# Fitting a minibinder to a DUF2288 domain-containing protein

The site on this DUF2288 domain-containing protein poses a mixed chemical problem. Nonpolar side chains lie among glutamates, a glutamine and basic residues, so a binder has to cover the greasy surface without stranding polar groups away from water or a partner.

The target sequence is: MTEQTSTLYAKLLGETAVISWAELQPFFARGALLQVDAALDLVEVAEALAGDDREKVAAWLSGGGLSKVGEDAAKDFLERDPTLWAVVVAPWVVIQERAEKATLH

The starting binder, 63 residues in three helices, is: SFSFEALQKKLLEEGSLENLSPEELELLREFYKKRMEEAEKNGEFSRPMQRLYEMFMEEEAAQ

Folding the sequences together gives this model.
């Protein structure tokens, strides 16, 4: 049995893209930027936000898998300019740094 | 303020858009407009960038 993708999930996946920190930074300054832990599925989190799944959102906030981007993270993003995936779920912009494989051979 | 890089540092230090001059706000608007134009010319799907621009402009209008 193949994994089933919902219509909302598919829509949000198509609206997810790599966006630079320069483009995201004004939303950090507005307090509208949320970050998702690398182990979570960014689009699943966006789907839960869009569908007002309060139980899932509360669990992620409590566990730290979803959090507001703070000053320390913003400084780090400005300095490193890493690959960030983003999806807009108004009034939020939800991002995830793509985990780079540590293959420095 | 003449450079986008100086604007980025100001945004980091302030953590807010409230202290931006009209000139600095215009730099942000022009930055987004240019990025959208580049995406359209390159044939790239620009929906996420378009939504960021629209969201930025809506907040400015609402004050």
């Amino acid at each position: 049995m193949t994994e089933q993708t919902s219509t909302l999930y598919a829509k949000l996946l198509g609206e997810t893209a790599v966006i630079s920190w320069a483009e995201l930074q004004p939303f950090f300054a507005r307090g509208a930027l949320l970050q998702v832990d690398a182990a979570l599925d960014l689009v699943e989190v966006a789907e839960a936000l869009a569908g007002d799944d309060r139980e899932k959102v509360a669990a992620w906030l409590s566990g730290g898998g979803l959090s507001k981007v703070g000053e320390d993270a913003a400084k780090d993003f400005l300095e490193r300019d890493p690959t960030l995936w983003a999806v807009v779920v108004a009034p939020w912009v939800v991002i995830q740094e793509r985990a780079e494989k540590a293959t420095l051979h | 303020s003449f450079s986008f890089e100086a604007l980025q540092k100001k945004l980091l230090e302030e953590g807010s858009l409230e202290n931006l001059s009209p000139e600095e706000l215009e730099l942000l608007r022009e930055f987004y407009k240019k990025r959208m134009e580049e995406a359209e010319k390159n044939g790239e799907f620009s929906r996420p960038m378009q939504r960021l621009y629209e969201m930025f402009m809506e907040e400015e209008a609402a004050q």

Every structure and binding outcome here comes from computation, not from experiment. Each variant is compared with the baseline, the best design so far, and its substitutions carry forward only if it becomes the new baseline.

## Around the target's Glu23, Pro26 and Lys75

The first variant, Phe56Leu in binder helix 3, has much lower predicted affinity. Phe56 rests against target Pro26 and Arg30, with a backbone hydrogen bond to the arginine, whereas the leucine variant cannot be placed reliably on the target. A flat aromatic ring may cover proline and the long arginine side chain better than a smaller, branched group does.

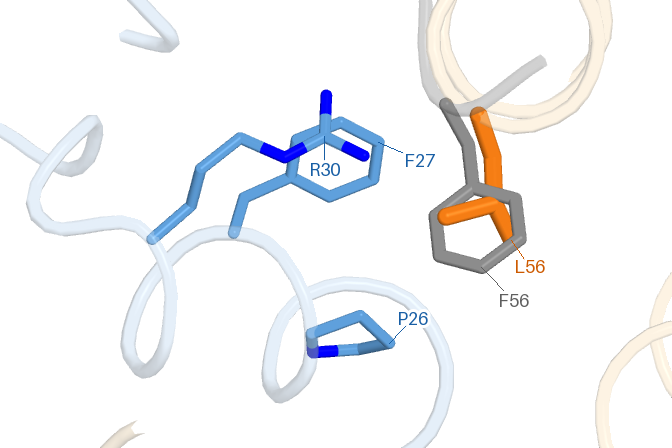
Phe56Leu beside target Pro26, Phe27 and Arg30, with the old side chain gray, the new one orange and target residues blue. Dashes in these pictures mark polar contacts in a single prediction; the text follows the consensus of the predictions, so the two can differ.

Phe4Trp and Met49Tyr together make the modelled interaction weaker. In the baseline, binder Phe4 in helix 1 touches target Ala22, and Met49 in helix 3 lies against target Glu23. Both substitutions add bulk and a polar group, but the variant has no dependable bound structure, and neither can be blamed alone.

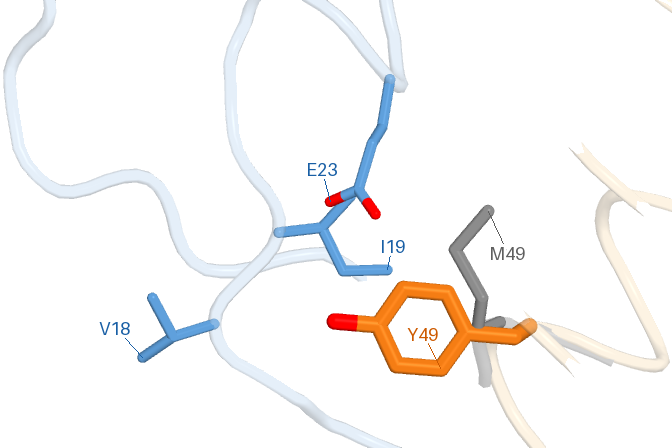
Met49Tyr with target Val18, Ile19 and Glu23.

With Leu12Val in helix 1, predicted affinity is about the same. Valine keeps the leucine's contacts with target Ala74 and Lys75 and adds Leu78, while binder Gln8 loses its backbone hydrogen bond to target Gln25. The gain and loss may offset each other, and the starting design remains the baseline.

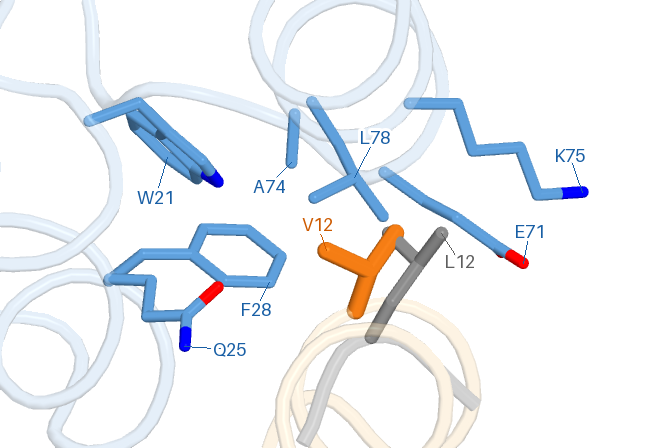
Leu12Val among target residues including Gln25, Ala74, Lys75 and Leu78.

Met49Phe makes the modelled interaction stronger. Like methionine, the phenylalanine lies against target Glu23, and its rigid ring may cover the nonpolar stem of that side chain better. Elsewhere, binder Gln8 gains a hydrogen bond to target Gln25, and binder Pro48 reaches target Ala86. Binder Met55 loses contact with target Pro91 and Val93, and Phe56 gives up its backbone hydrogen bond to target Arg30, so the benefit could also reflect a wider resettling. Phe49 joins the baseline.

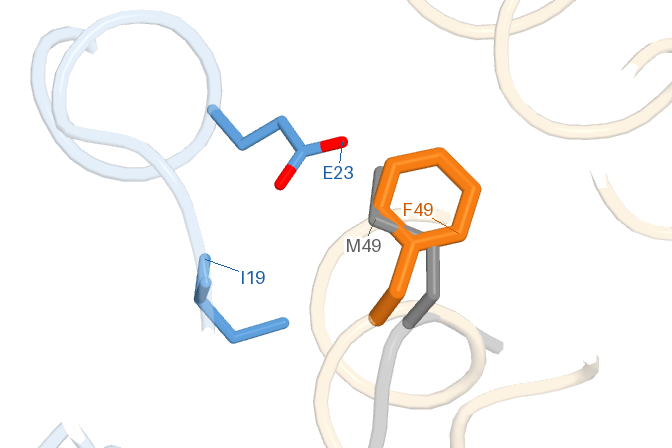
Met49Phe next to target Ile19 and Glu23.

## The binder's loops and aromatic contacts

When Gly15Phe is combined with Phe49Tyr, predicted affinity is much lower. Binder Gly15, in the loop after helix 1, only grazes target Phe28 and Ala29, while Phe49 covers target Glu23. No trustworthy complex emerges for the variant. A large ring could crowd the loop or disturb a backbone shape that glycine permits, and a hydroxyl at position 49 could be costly to bury. Tyr49 has now appeared in two weaker variants, but never alone.

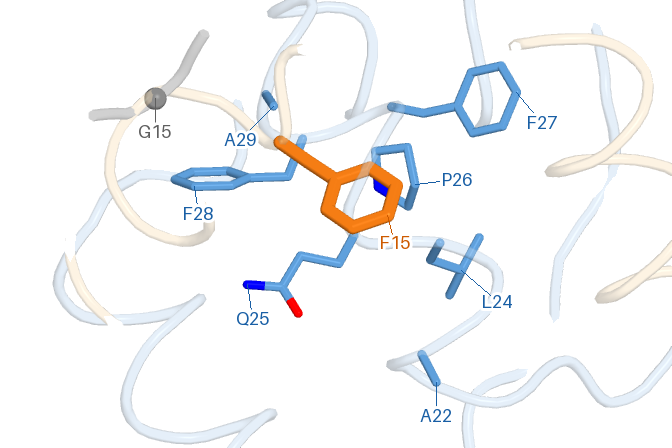
Gly15Phe laid onto the earlier design's pose, near target Gln25, Pro26, Phe28 and Ala29.

The modelled interaction gets much weaker with Ser46Leu, in the loop before helix 3. Serine sits at the edge of contact with target Ala17 and Ile19, and with leucine the binder's placement becomes uncertain. Nonpolar neighbours do not guarantee room for a nonpolar side chain: leucine may be too large here, or the loop may need a hydroxyl.

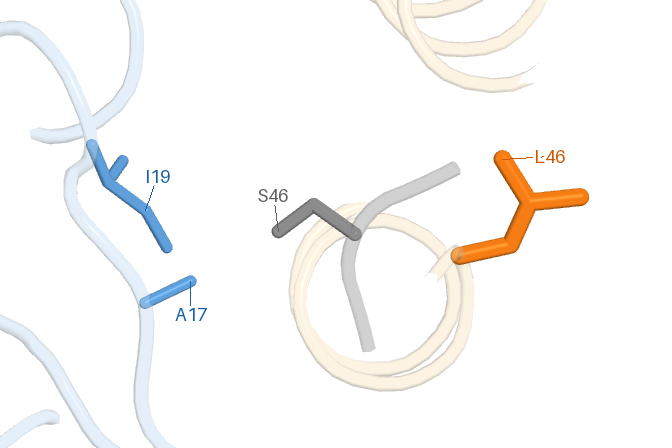
Ser46Leu beside target Ala17 and Ile19.

Tyr32Gln paired with Glu59Gln lowers predicted affinity sharply. Binder Tyr32, in helix 2, lies against target Glu23 and Pro26 and hydrogen bonds to the Glu23 backbone. Binder Glu59, in helix 3, forms a salt bridge with target Arg30. Glutamine has neither the tyrosine's reach nor the glutamate's charge, so either loss could explain why the variant finds no convincing binding mode.

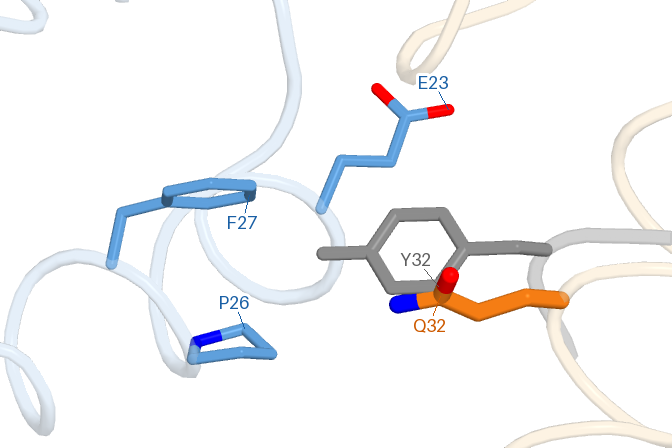
Tyr32Gln superimposed on the earlier design's pose, with target Glu23, Pro26 and Phe27.

For Tyr32Leu with Phe56Val, the modelled interaction is much weaker. The new contacts cannot be read reliably, but leucine has no hydroxyl to offer the backbone of target Glu23. Valine removes a ring that, in this baseline, only brushes target Phe27 and Arg30. The result fits a need for aromatic side chains at these binder positions, although only position 56 has been changed on its own.

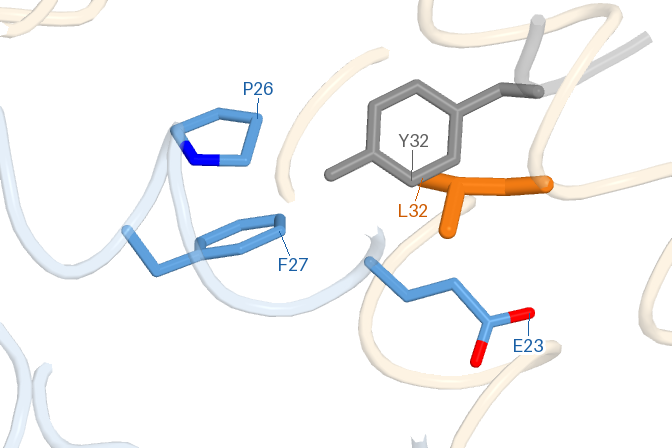
Tyr32Leu facing target Glu23, Pro26 and Phe27.

## Helix 1 against the target's Ala74 and Lys75

Leu12Tyr gives a much lower predicted affinity. Binder Leu12 nestles against target Ala74 and Lys75, and the tyrosine variant has no well-defined position on the target. Since valine is tolerated, the likely trouble is the length, rigidity or polar tip of tyrosine.

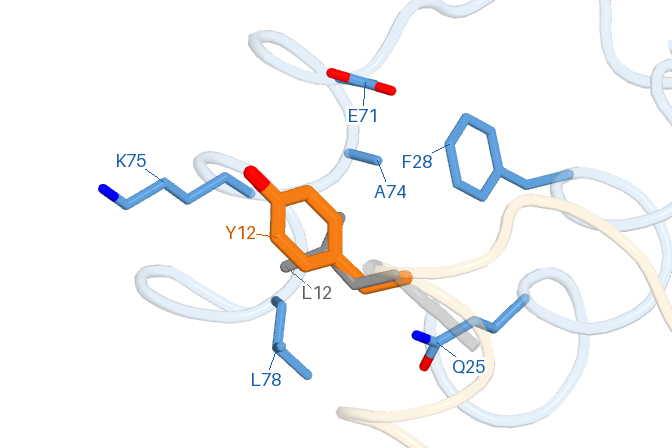
Leu12Tyr with target Gln25, Phe28, Glu71, Ala74, Lys75 and Leu78.

Leu12Ile leaves the modelled interaction essentially unchanged. Isoleucine retains target Ala74 and Lys75 and also meets Gln25, Phe28 and Leu78. Binder Glu60 gains a salt bridge with target Arg30, while binder Leu17 slips off target Pro26. Wider contact evidently need not mean tighter predicted binding, and the baseline keeps Leu12.

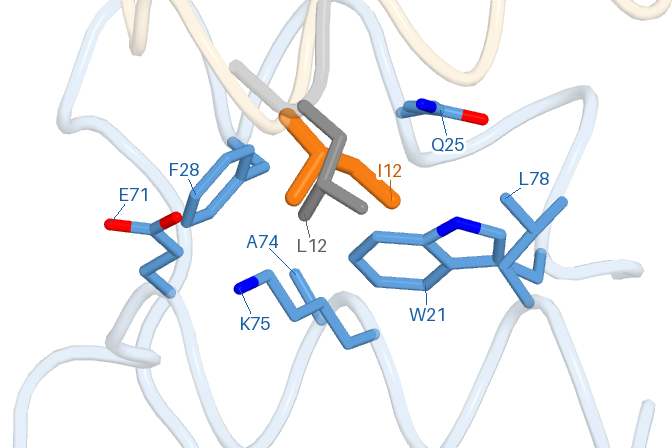
Leu12Ile among target residues including Gln25, Phe28, Ala74, Lys75 and Leu78.

## The start of helix 3, near the target's Glu15

With Pro48Glu and Leu52Phe, predicted affinity falls far below the baseline. Binder Pro48 contacts target Glu15, Thr16, Ala17, Ile19 and Ala86, and Leu52 sits in the target's hydrophobic patch of Phe27, Val88 and Val93. The variant yields no credible complex to inspect. The new glutamate may be repelled by target Glu15, the phenylalanine may overfill the patch, or both.

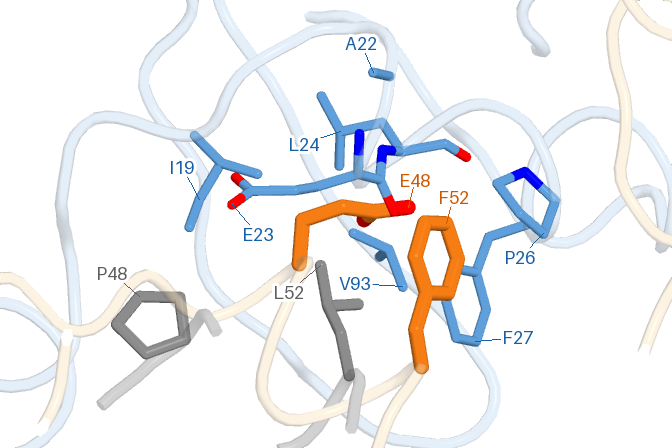
Pro48Glu and Leu52Phe laid onto the earlier design's pose, near target Ile19, Glu23, Phe27 and Val93.

With Arg47Ile and Pro48Ala, predicted affinity is higher. Binder Ile47 still leans on target Glu15 but cannot keep the arginine's salt bridge, and binder Arg51 now pairs with that glutamate, as it does in the starting design. Ala48 keeps only target Ala17 and Ile19 from the proline's contacts, while binder Leu52 gains target Ile19. Smaller side chains may let the helix settle more comfortably with the charge still matched. The two substitutions cannot be separated, and both enter the baseline.

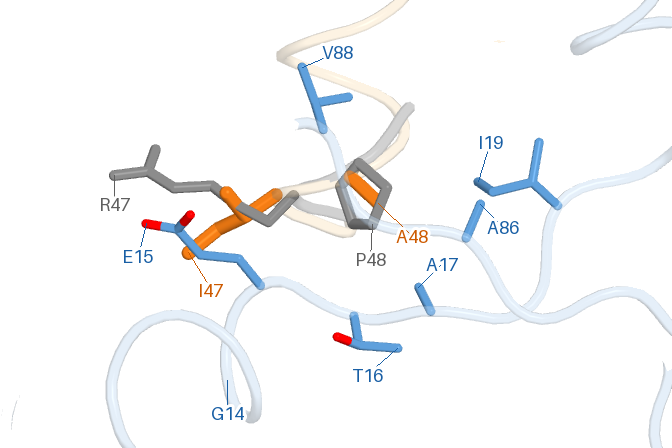
Arg47Ile and Pro48Ala with nearby target residues, including Glu15, Ala17, Ile19 and Ala86.

## The target's Gln25 and the rim of the interface

The modelled interaction gets stronger with Leu11Ile in helix 1. Both isomers rest on target Gln25, and the only other difference is that binder Leu17 loses contact with target Arg30. These contacts do not explain the gain. Ile11 is carried forward.

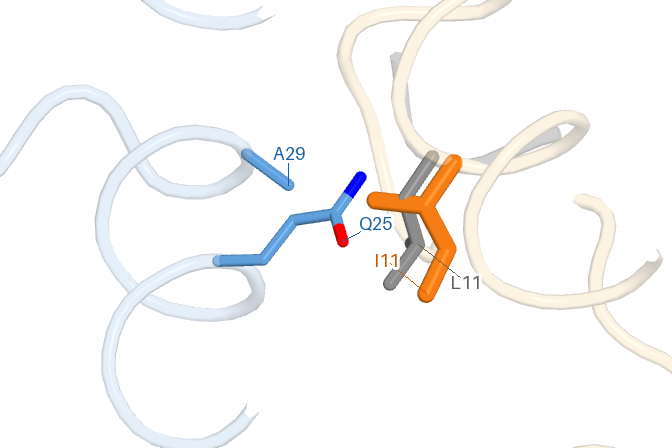
Leu11Ile beside target Gln25 and Ala29.

Phe45Leu, in the loop before helix 3, raises predicted affinity. Neither side chain makes lasting contact with the target, so the effect is presumably indirect, perhaps through how the loop positions the helix. Leu45 becomes part of the baseline.

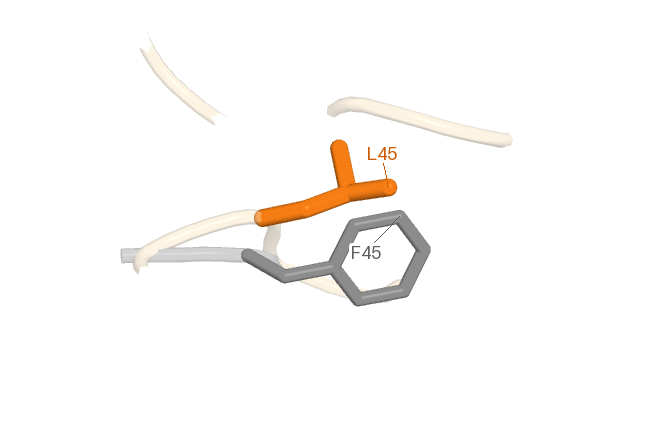
Phe45Leu, with no target residue close enough to be drawn.

Next door, Ser46Thr makes little difference to predicted affinity. Threonine sits against target Ala17, which serine only skims. Its tolerance, in contrast to leucine, suggests that this loop position suits a small side chain or one bearing a hydroxyl. Ser46 stays.

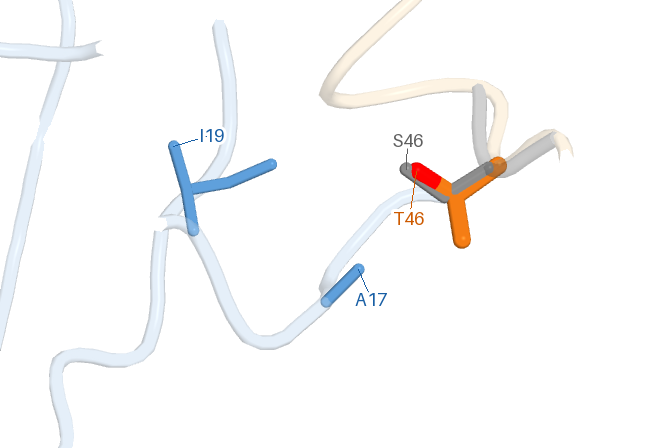
Ser46Thr next to target Ala17 and Ile19.

After Lys9Arg in helix 1, the modelled interaction is about as strong as before. Lysine has no consistent partner on the target, and arginine merely grazes target Leu78. The charge is conserved and little surface seems to be gained, and the baseline retains Lys9.

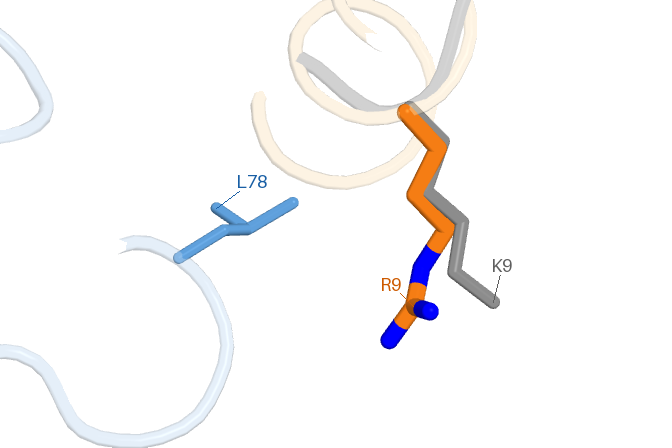
Lys9Arg near target Leu78.

Gln50Arg in helix 3 leaves predicted affinity roughly level. Neither residue engages the target steadily, so the added charge apparently finds no partner. The substitution is not kept.

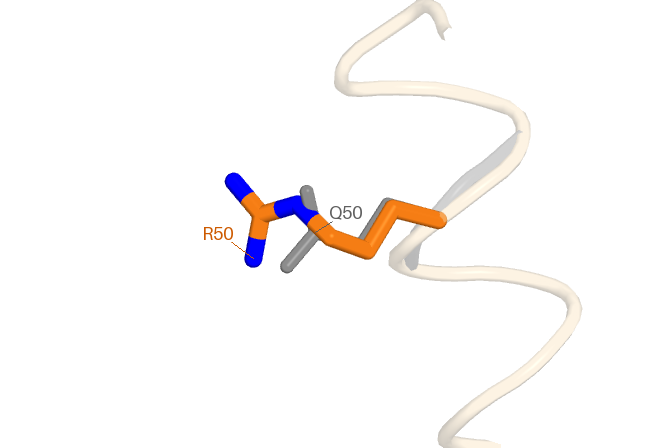
Gln50Arg, with no target residue near enough to appear.

## The interface as a whole

The best design carries Leu11Ile, Phe45Leu, Arg47Ile, Pro48Ala and Met49Phe. Its predicted affinity is much higher than that of the starting binder, and its interface is modelled with confidence.

Its sequence is: SFSFEALQKKILEEGSLENLSPEELELLREFYKKRMEEAEKNGELSIAFQRLYEMFMEEEAAQ

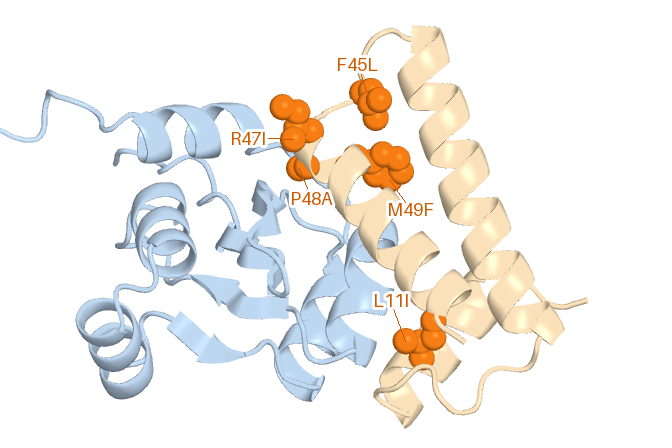
The final complex, with the target pale blue, the binder pale orange and the side chains that differ from the start as orange spheres.

At the centre of the site, the predictions favor aromatic side chains over the target helix that runs from Ala22 to Arg30. Binder Phe31, Tyr32, Phe49 and Phe56 provide that cover, with single substitutions supporting phenylalanine at 49 and 56. Binder Leu52 and Met55 add aliphatic contact around target Phe27, and Leu17 lies along target Pro26, Ala29 and Arg30. Polar partners complete the fit: binder Gln8 with target Gln25, the Tyr32 hydroxyl with the target's Glu23 backbone, Arg35 with target Ser20 and Glu23, and Arg51 with target Glu15.

Around that centre, the predictions favor compact binder side chains: isoleucine at 11, leucine, isoleucine or valine at 12, leucine at 45, serine or threonine at 46, and the pair Ile47 and Ala48. Arginine at 9 or 50 brings no predicted benefit.

The clearest things to avoid in the models are tyrosine at 12 and leucine at 46 or 56. Replacing Tyr32 or Glu59, adding bulk at 4, 15 or 52, and placing glutamate at 48 or tyrosine at 49 also call for caution, though each lowers predicted affinity in a paired variant and none is tested alone.